Biochemist: The target is a response regulator transcription factor from Larkinella soli.

Its sequence, possibly a single domain, is: MTPYVLYIEDDLLQQRMCRNFLEKAGYSVQVAHTLRMADLLFCEQRPELILADLTLPDATGPEIVQSLRQRYDGQVPILVIADDLAPFRKDGTTTLADGSLEKPFTAAELTNRMQVLIEEVPQAMPVN

The starting minibinder is: MTLKELQEDLENYKEFLALAKSKPATKETKFYVKYGAEQIEEVKVQIVEQKIRIANGLPDDAPN

The predicted pose of the binder on its target:
Amino acid sequence: MTPYVLYIEDDLLQQRMCRNFLEKAGYSVQVAHTLRMADLLFCEQRPELILADLTLPDATGPEIVQSLRQRYDGQVPILVIADDLAPFRKDGTTTLADGSLEKPFTAAELTNRMQVLIEEVPQAMPVN
Amino acid sequence: MTLKELQEDLENYKEFLALAKSKPATKETKFYVKYGAEQIEEVKVQIVEQKIRIANGLPDDAPN
Repeated sequence: MTPYVLYIEDDLLQQRMCRNFLEKAGYSVQVAHTLRMADLLFCEQRPELILADLTLPDATGPEIVQSLRQRYDGQVPILVIADDLAPFRKDGTTTLADGSLEKPFTAAELTNRMQVLIEEVPQAMPVN
Repeated sequence: MTLKELQEDLENYKEFLALAKSKPATKETKFYVKYGAEQIEEVKVQIVEQKIRIANGLPDDAPN
């Protein structure tokens, strides 16, 4: 079974690069450009991990992560990314998330961090 | 990947690199430029390898 990642990102260059990192690492990826699109995609299929960019021009980190947490009841790991994590440590965003990663990052840095988070969250046990 | 798909990837990465170079220089855009340049060189190698495979009678299906 291919692990599915919901990737929330508005920047097209970052999307293309990071999608390539994820797909080459064996993940299936759906990209959402807005939180509303992310909600629709999540309702269609539960991801194994949510990758959420916090450096959006018109959204705050706590609003992004709180919205995701309310919808998922803490069952899906949330990895947040930003160009500068310091303000998000101060406002509590990184505490709400399960992990954080500062841009720019390599494919290995991303996939190693994701693997740790996916392994820490117990998987549902459907036989399929 | 077929040779045609590799050639399309090459052109897509050239477009990526050009777009990255057109943006103001930041830590992130410099990383995109480096990434794009690296992908172009990697795809060029894959194209050469695929041409050799085809010339030796192997299927047109380079690994991703």

Structural biologist: All structures and binding effects discussed here are computed by a prediction model, not measured in a laboratory.

Biochemist: In the first round, does the binder bind better with N12D/F31M/Q39Y?

Structural biologist: No, it is predicted to bind far worse. In the starting binder, Phe31 rests against target Met17, Pro104, Phe105 and Thr106, Asn12 makes a backbone hydrogen bond to target Arg16, and Gln39 grazes target Asn20 and Lys24. The variant cannot be placed reliably. Losing the aromatic ring may matter, but the mutations aren't separated.

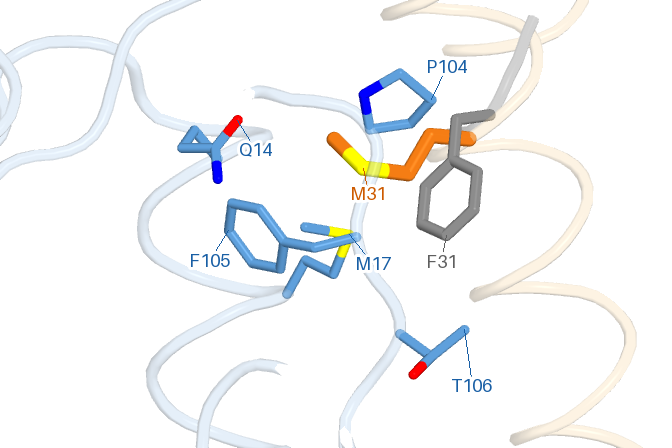
F31M beside target Gln14, Met17, Pro104, Phe105 and Thr106, with the old side chain gray, the new one orange and target residues blue. These views use one predicted model apiece and draw its polar contacts as dashes; the discussion ignores those that don't recur across predictions.

Biochemist: Does N12Q compromise binding relative to the parent sequence, our best so far?

Structural biologist: No, predicted binding roughly matches, so the parent stays. Glutamine in the binder's first helix keeps the backbone hydrogen bond to target Arg16, which may depend little on this side chain.

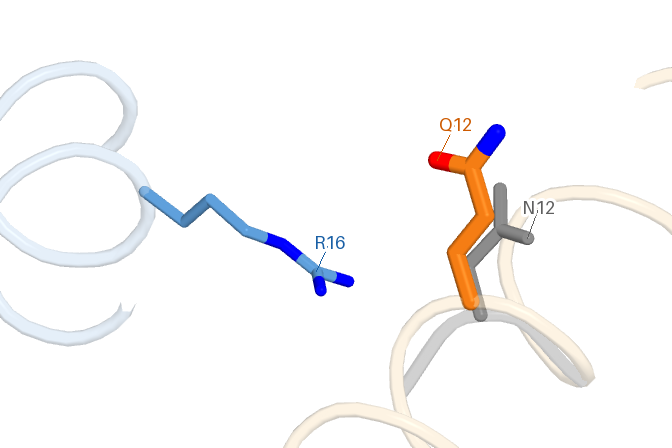
N12Q with target Arg16.

Biochemist: What would you anticipate from K27E?

Structural biologist: A steep predicted decline. Lys27, in the binder's second helix, lies against target Pro104, whereas glutamate leaves no trustworthy binding arrangement. Perhaps negative charge is unwelcome near target Asp83, or the shorter side chain packs poorly.

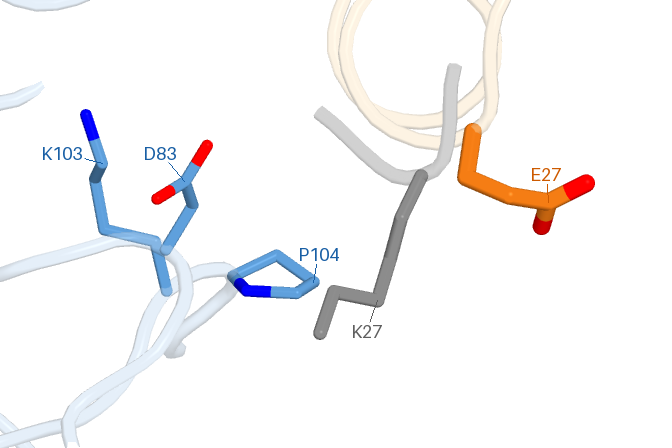
K27E with target Asp83, Lys103 and Pro104.

Biochemist: Would E28N tighten or loosen the grip?

Structural biologist: Tighten it, in the prediction, so it joins the parent sequence. Binder Glu28 touches target Lys103 but sits close to the target's similarly charged Asp83. Neutral asparagine hydrogen-bonds to that aspartate instead, plausibly turning repulsion into attraction.

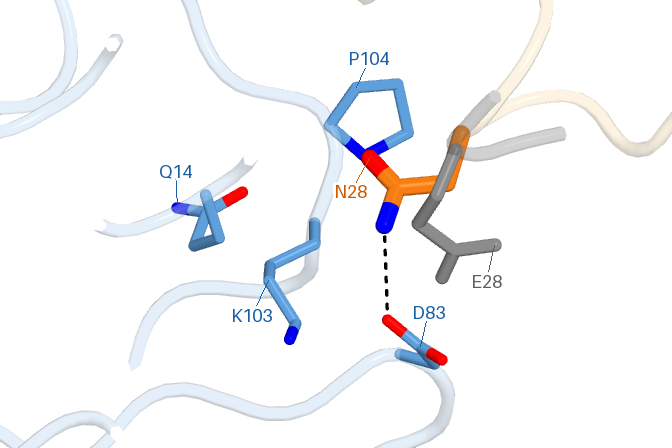
E28N with target Gln14, Asp83, Lys103 and Pro104.

Biochemist: After K23R, does the binder attach better than before?

Structural biologist: Yes, it is predicted to, and the mutation is carried forward. This binder loop residue still contacts target Leu13 and now forms a salt bridge with target Asp11. Arginine's long reach and broad charged tip probably make that pairing easier.

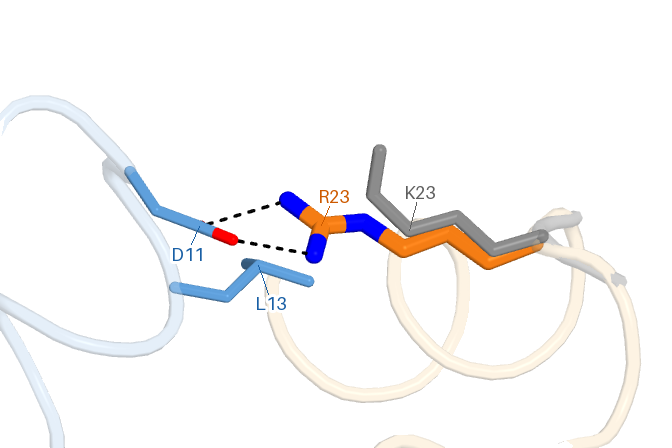
K23R with target Asp11 and Leu13.

Biochemist: True or false: V43I changes binding very little.

Structural biologist: True, as modelled, and the parent sequence stands. Neither valine nor the slightly larger isoleucine makes lasting contact with the target from this part of the second helix.

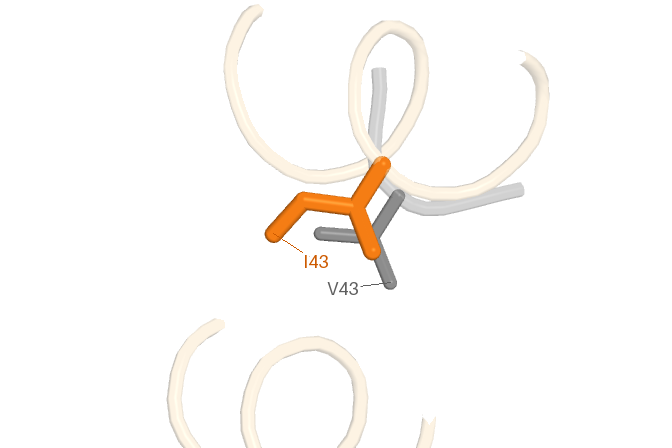
V43I, with no target residue near enough to draw.

Biochemist: Is binding better with E15D?

Structural biologist: No, it is predicted to be about the same, so binder Glu15 stays. The mutation shortens a first-helix side chain while keeping its charge, and neither version consistently engages the target.

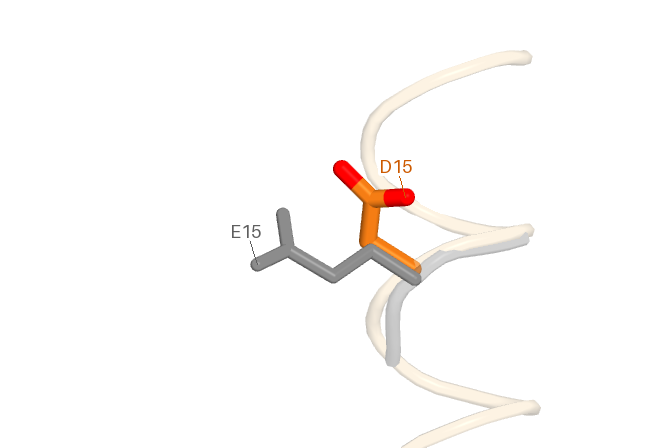
E15D, with no target residue within drawing range.

Biochemist: Does F16M/R23K/Y35W compromise binding?

Structural biologist: Yes, severely, by prediction. Binder Met16 touches target Arg16 and Met17 but loses the phenylalanine's contact with Leu13. Binder Trp35 still meets target Met17 and Phe21, but merely touches Asn20, where tyrosine made a hydrogen bond. Binder Lys23 keeps the salt bridge here.

Elsewhere, binder Asp9 gains a bridge to target Lys24 as binder Glu42 loses one, binder Asn12 and Glu15 gain polar contacts with target Arg16, and the hydrogen bond to target Asp83 disappears. That suggests a shifted interface, with no single mutation clearly responsible.

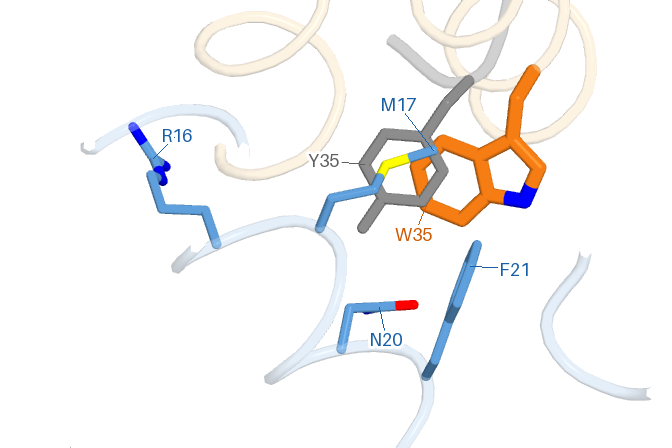
Y35W with target Arg16, Met17, Asn20 and Phe21.

Biochemist: What outcome would you expect from A37K?

Structural biologist: Essentially no change in computed binding, and it isn't kept. Binder Ala37, on the second helix, has no persistent target contact, and the longer, charged lysine finds none either.

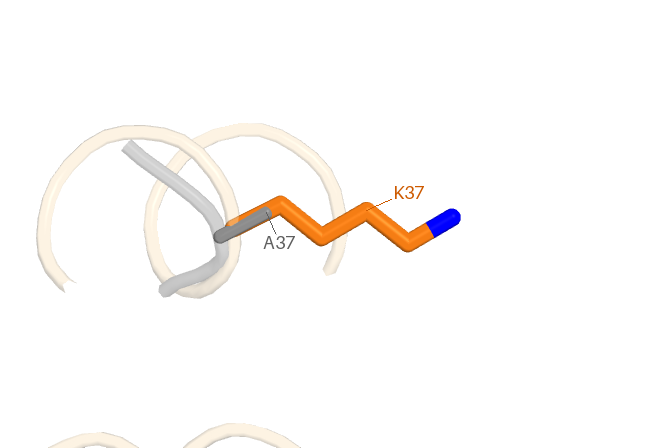
A37K, with no target residue close enough to show.

Biochemist: Would F16Y/F31Y/Y35L strengthen or weaken the hold?

Structural biologist: Weaken it greatly, the prediction says, leaving no dependable placement. In the parent sequence, Phe16, Phe31 and Tyr35 all gather around target Met17. Adding hydroxyls to the phenylalanines may disturb that packing, while leucine removes the tyrosine's ring and hydrogen-bonding group. Any of these could contribute.

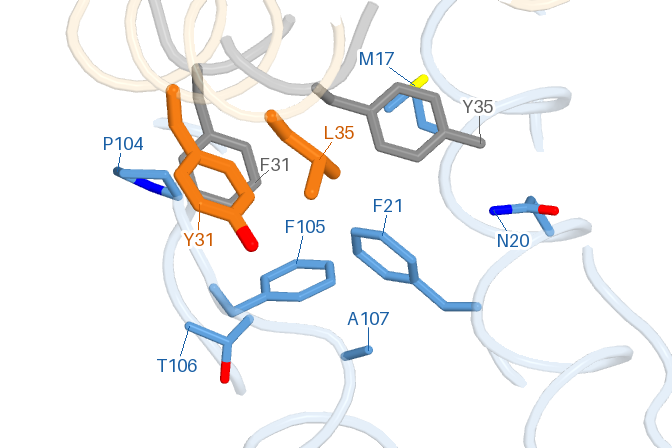
F31Y/Y35L with target Met17, Asn20, Phe21, Pro104, Phe105, Thr106 and Ala107.

Biochemist: Does the binder attach better after L19H/R23K/Q39R?

Structural biologist: No, it is expected to attach less well. Binder His19 and Lys23 both still touch target Leu13, but the bridge to target Asp11 goes. Binder Gln39 hydrogen-bonds to target Lys24 in this parent, whereas arginine puts positive charge beside it. Poorer charge matching is a plausible cause, as is polar histidine replacing leucine.

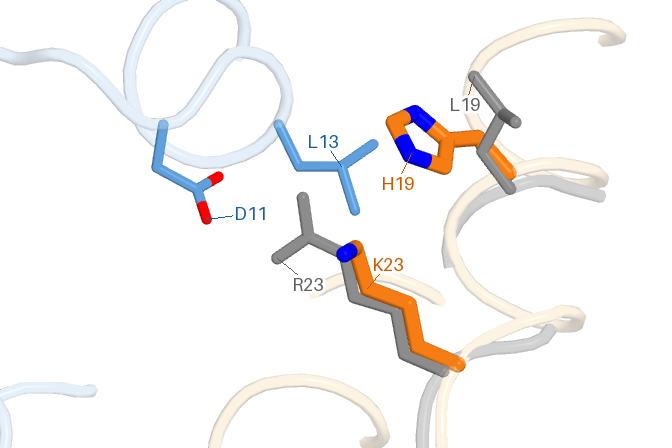
L19H/R23K with target Asp11 and Leu13.

Biochemist: True or false: N12G/Y32L/V43I makes little difference to binding.

Structural biologist: False; predicted binding improves, and all three enter the parent sequence. Binder Leu32 keeps the tyrosine's hydrophobic contacts with target Leu13 and Met17 but releases Gln14. Binder Asn28 switches its hydrogen bond from target Asp83 to that glutamine and settles against target Lys103. Binder Gly12 only brushes target Arg16, which now pairs with binder Asp9. Binder Ile43 remains out of contact and changed little alone, so the other mutations probably matter more.

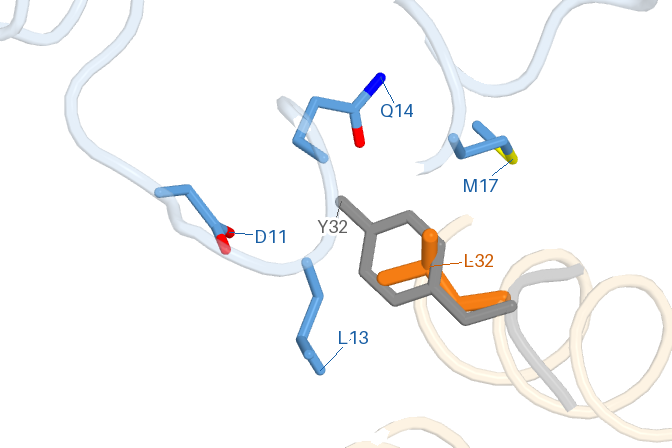
Y32L with target Asp11, Leu13, Gln14 and Met17.

Biochemist: Does D9S/L19F/E42K give better binding?

Structural biologist: No, far worse in the model. Binder Ser9 loses the salt bridge to target Arg16, and binder Phe19, despite its bulk, scarcely meets target Leu13, where leucine sat snugly. Binder Lys42 gives up the glutamate's faint contact with target Lys24. The first two losses look costlier, though this round cannot separate them.

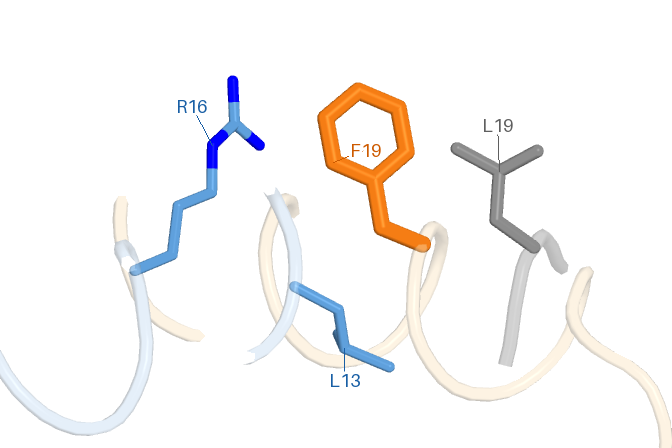
L19F with target Leu13 and Arg16.

Biochemist: Does G12E compromise binding relative to the parent sequence?

Structural biologist: No, they are predicted to be about level, and glycine stays. Binder Glu12 turns a glancing contact with target Arg16 into a salt bridge. The contacts don't explain why that brings no gain.

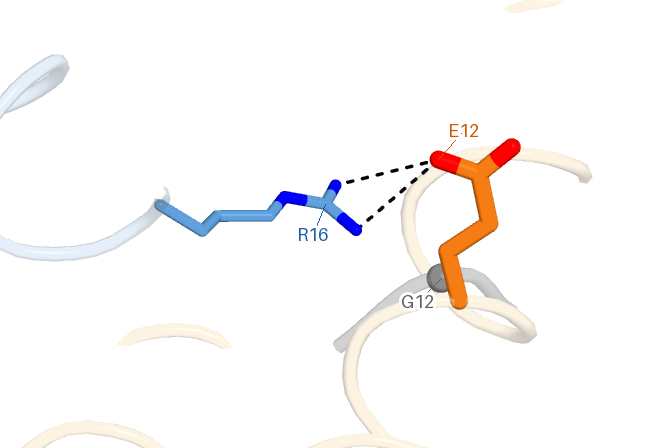
G12E with target Arg16.

Biochemist: What do you anticipate for F16I/L32P/Q39L?

Structural biologist: A large predicted decline, with no reliable bound structure. The parent's Phe16 covers target Leu13 and Arg16, its Leu32 covers target Leu13 and Met17, and its Gln39 is peripheral. Proline may distort the second helix, and isoleucine may not fill the ring's space, but neither is examined alone.

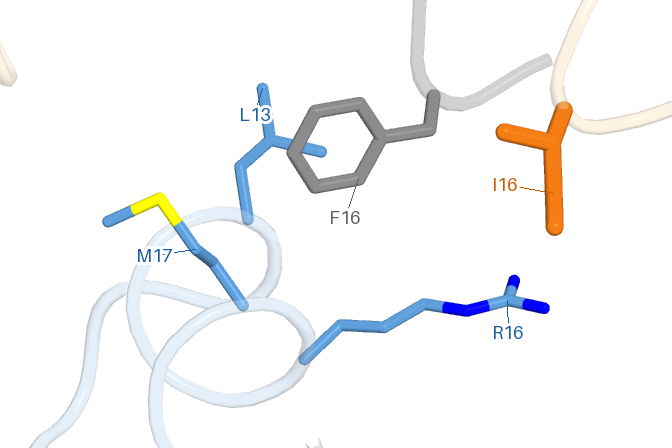
F16I, overlaid on the earlier design's pose, with target Leu13, Arg16 and Met17.

Biochemist: Would N28D tighten or loosen the grip?

Structural biologist: Loosen it sharply, as modelled. Yet binder Asp28 keeps the hydrogen bond to target Gln14 and gains a salt bridge to target Lys103. Binder Lys27 pairs with target Glu102, and binder Phe31 and Leu32 add packing, though binder Asp9 loses target Arg16. These contacts don't readily explain the drop. Since glutamate also fares worse than asparagine here, I suspect negative charge near target Asp83.

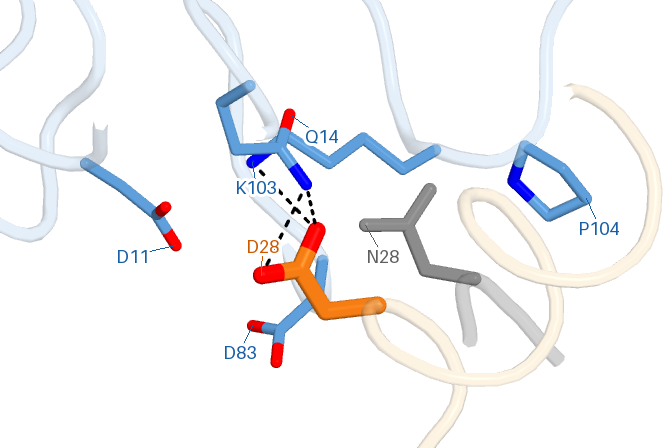
N28D with target Asp11, Gln14, Asp83, Lys103 and Pro104.

Biochemist: After E42D, does the binder attach better?

Structural biologist: No, predicted attachment is about as before, so the parent sequence stands. Binder Glu42 only skims target Lys24, and the shorter aspartate loses that touch at little apparent cost.

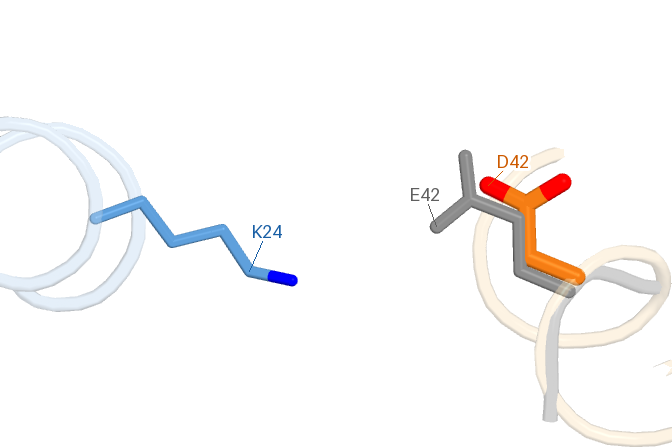
E42D with target Lys24.

Biochemist: True or false: G12A/Y13L/F31G changes binding very little.

Structural biologist: False; predicted binding deteriorates. Binder Ala12 and Leu13 meet target Arg16 much as their predecessors do. Binder Gly31, however, hardly reaches target Met17 and Pro104, and loses Phe105 and Thr106. The missing ring is the likeliest cause, although it isn't isolated.

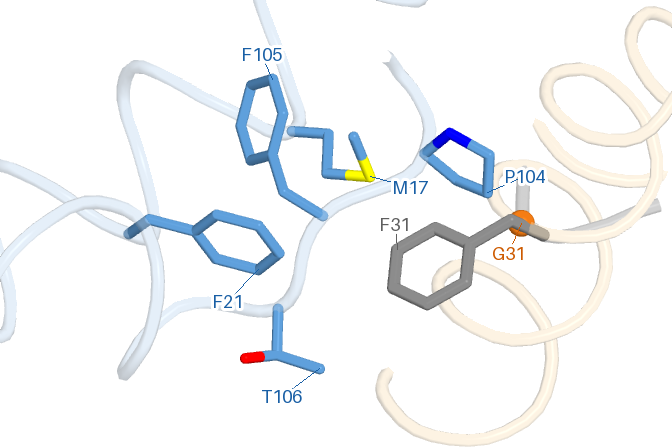
F31G with target Met17, Phe21, Pro104, Phe105 and Thr106.

Biochemist: Which design is best overall?

Structural biologist: The one carrying N12G/K23R/E28N/Y32L/V43I. It is predicted to bind far better than the start, with a confidently modelled interface.

Its sequence is: MTLKELQEDLEGYKEFLALAKSRPATKNTKFLVKYGAEQIEEIKVQIVEQKIRIANGLPDDAPN

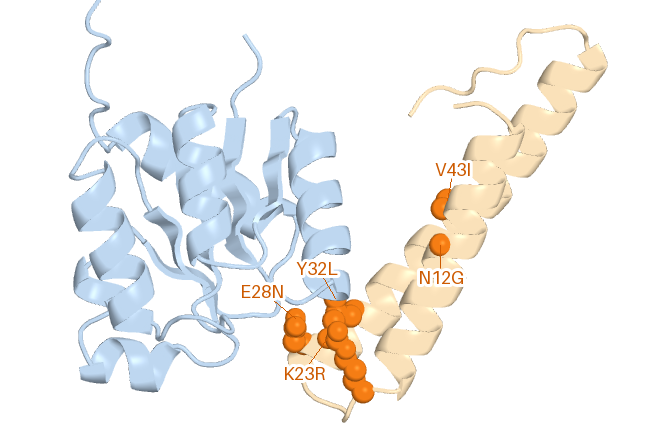
The whole final complex, with the target pale blue, the binder pale orange and side chains that differ from the start as orange spheres.

Biochemist: So what does this target want from a binder?

Structural biologist: The predictions favor a hydrophobic center with well-matched polar edges. Binder Phe16, Leu19 and Leu32 cover target Leu13. Binder Phe31 spans target Met17 and the loop from Pro104 to Thr106, while binder Tyr35 meets target Met17 and Phe21 and hydrogen-bonds to Asn20. Every variant replacing binder Phe16, Phe31 or Tyr35 fares worse, though always alongside other mutations.

Single mutations give the clearest preferences: arginine at binder position 23 facing target Asp11, lysine at 27 against target Pro104, and neutral asparagine at 28 near target Gln14 and Asp83. Binder Asp9, paired with target Arg16, also looks worth keeping, while the substitutions at binder positions 15, 37, 42 and 43 matter little when made alone.

The predictions argue against acids at binder positions 27 and 28 and, less directly, against proline at 32 or positive charge beside target Lys24. An extra salt bridge does not by itself promise better predicted binding.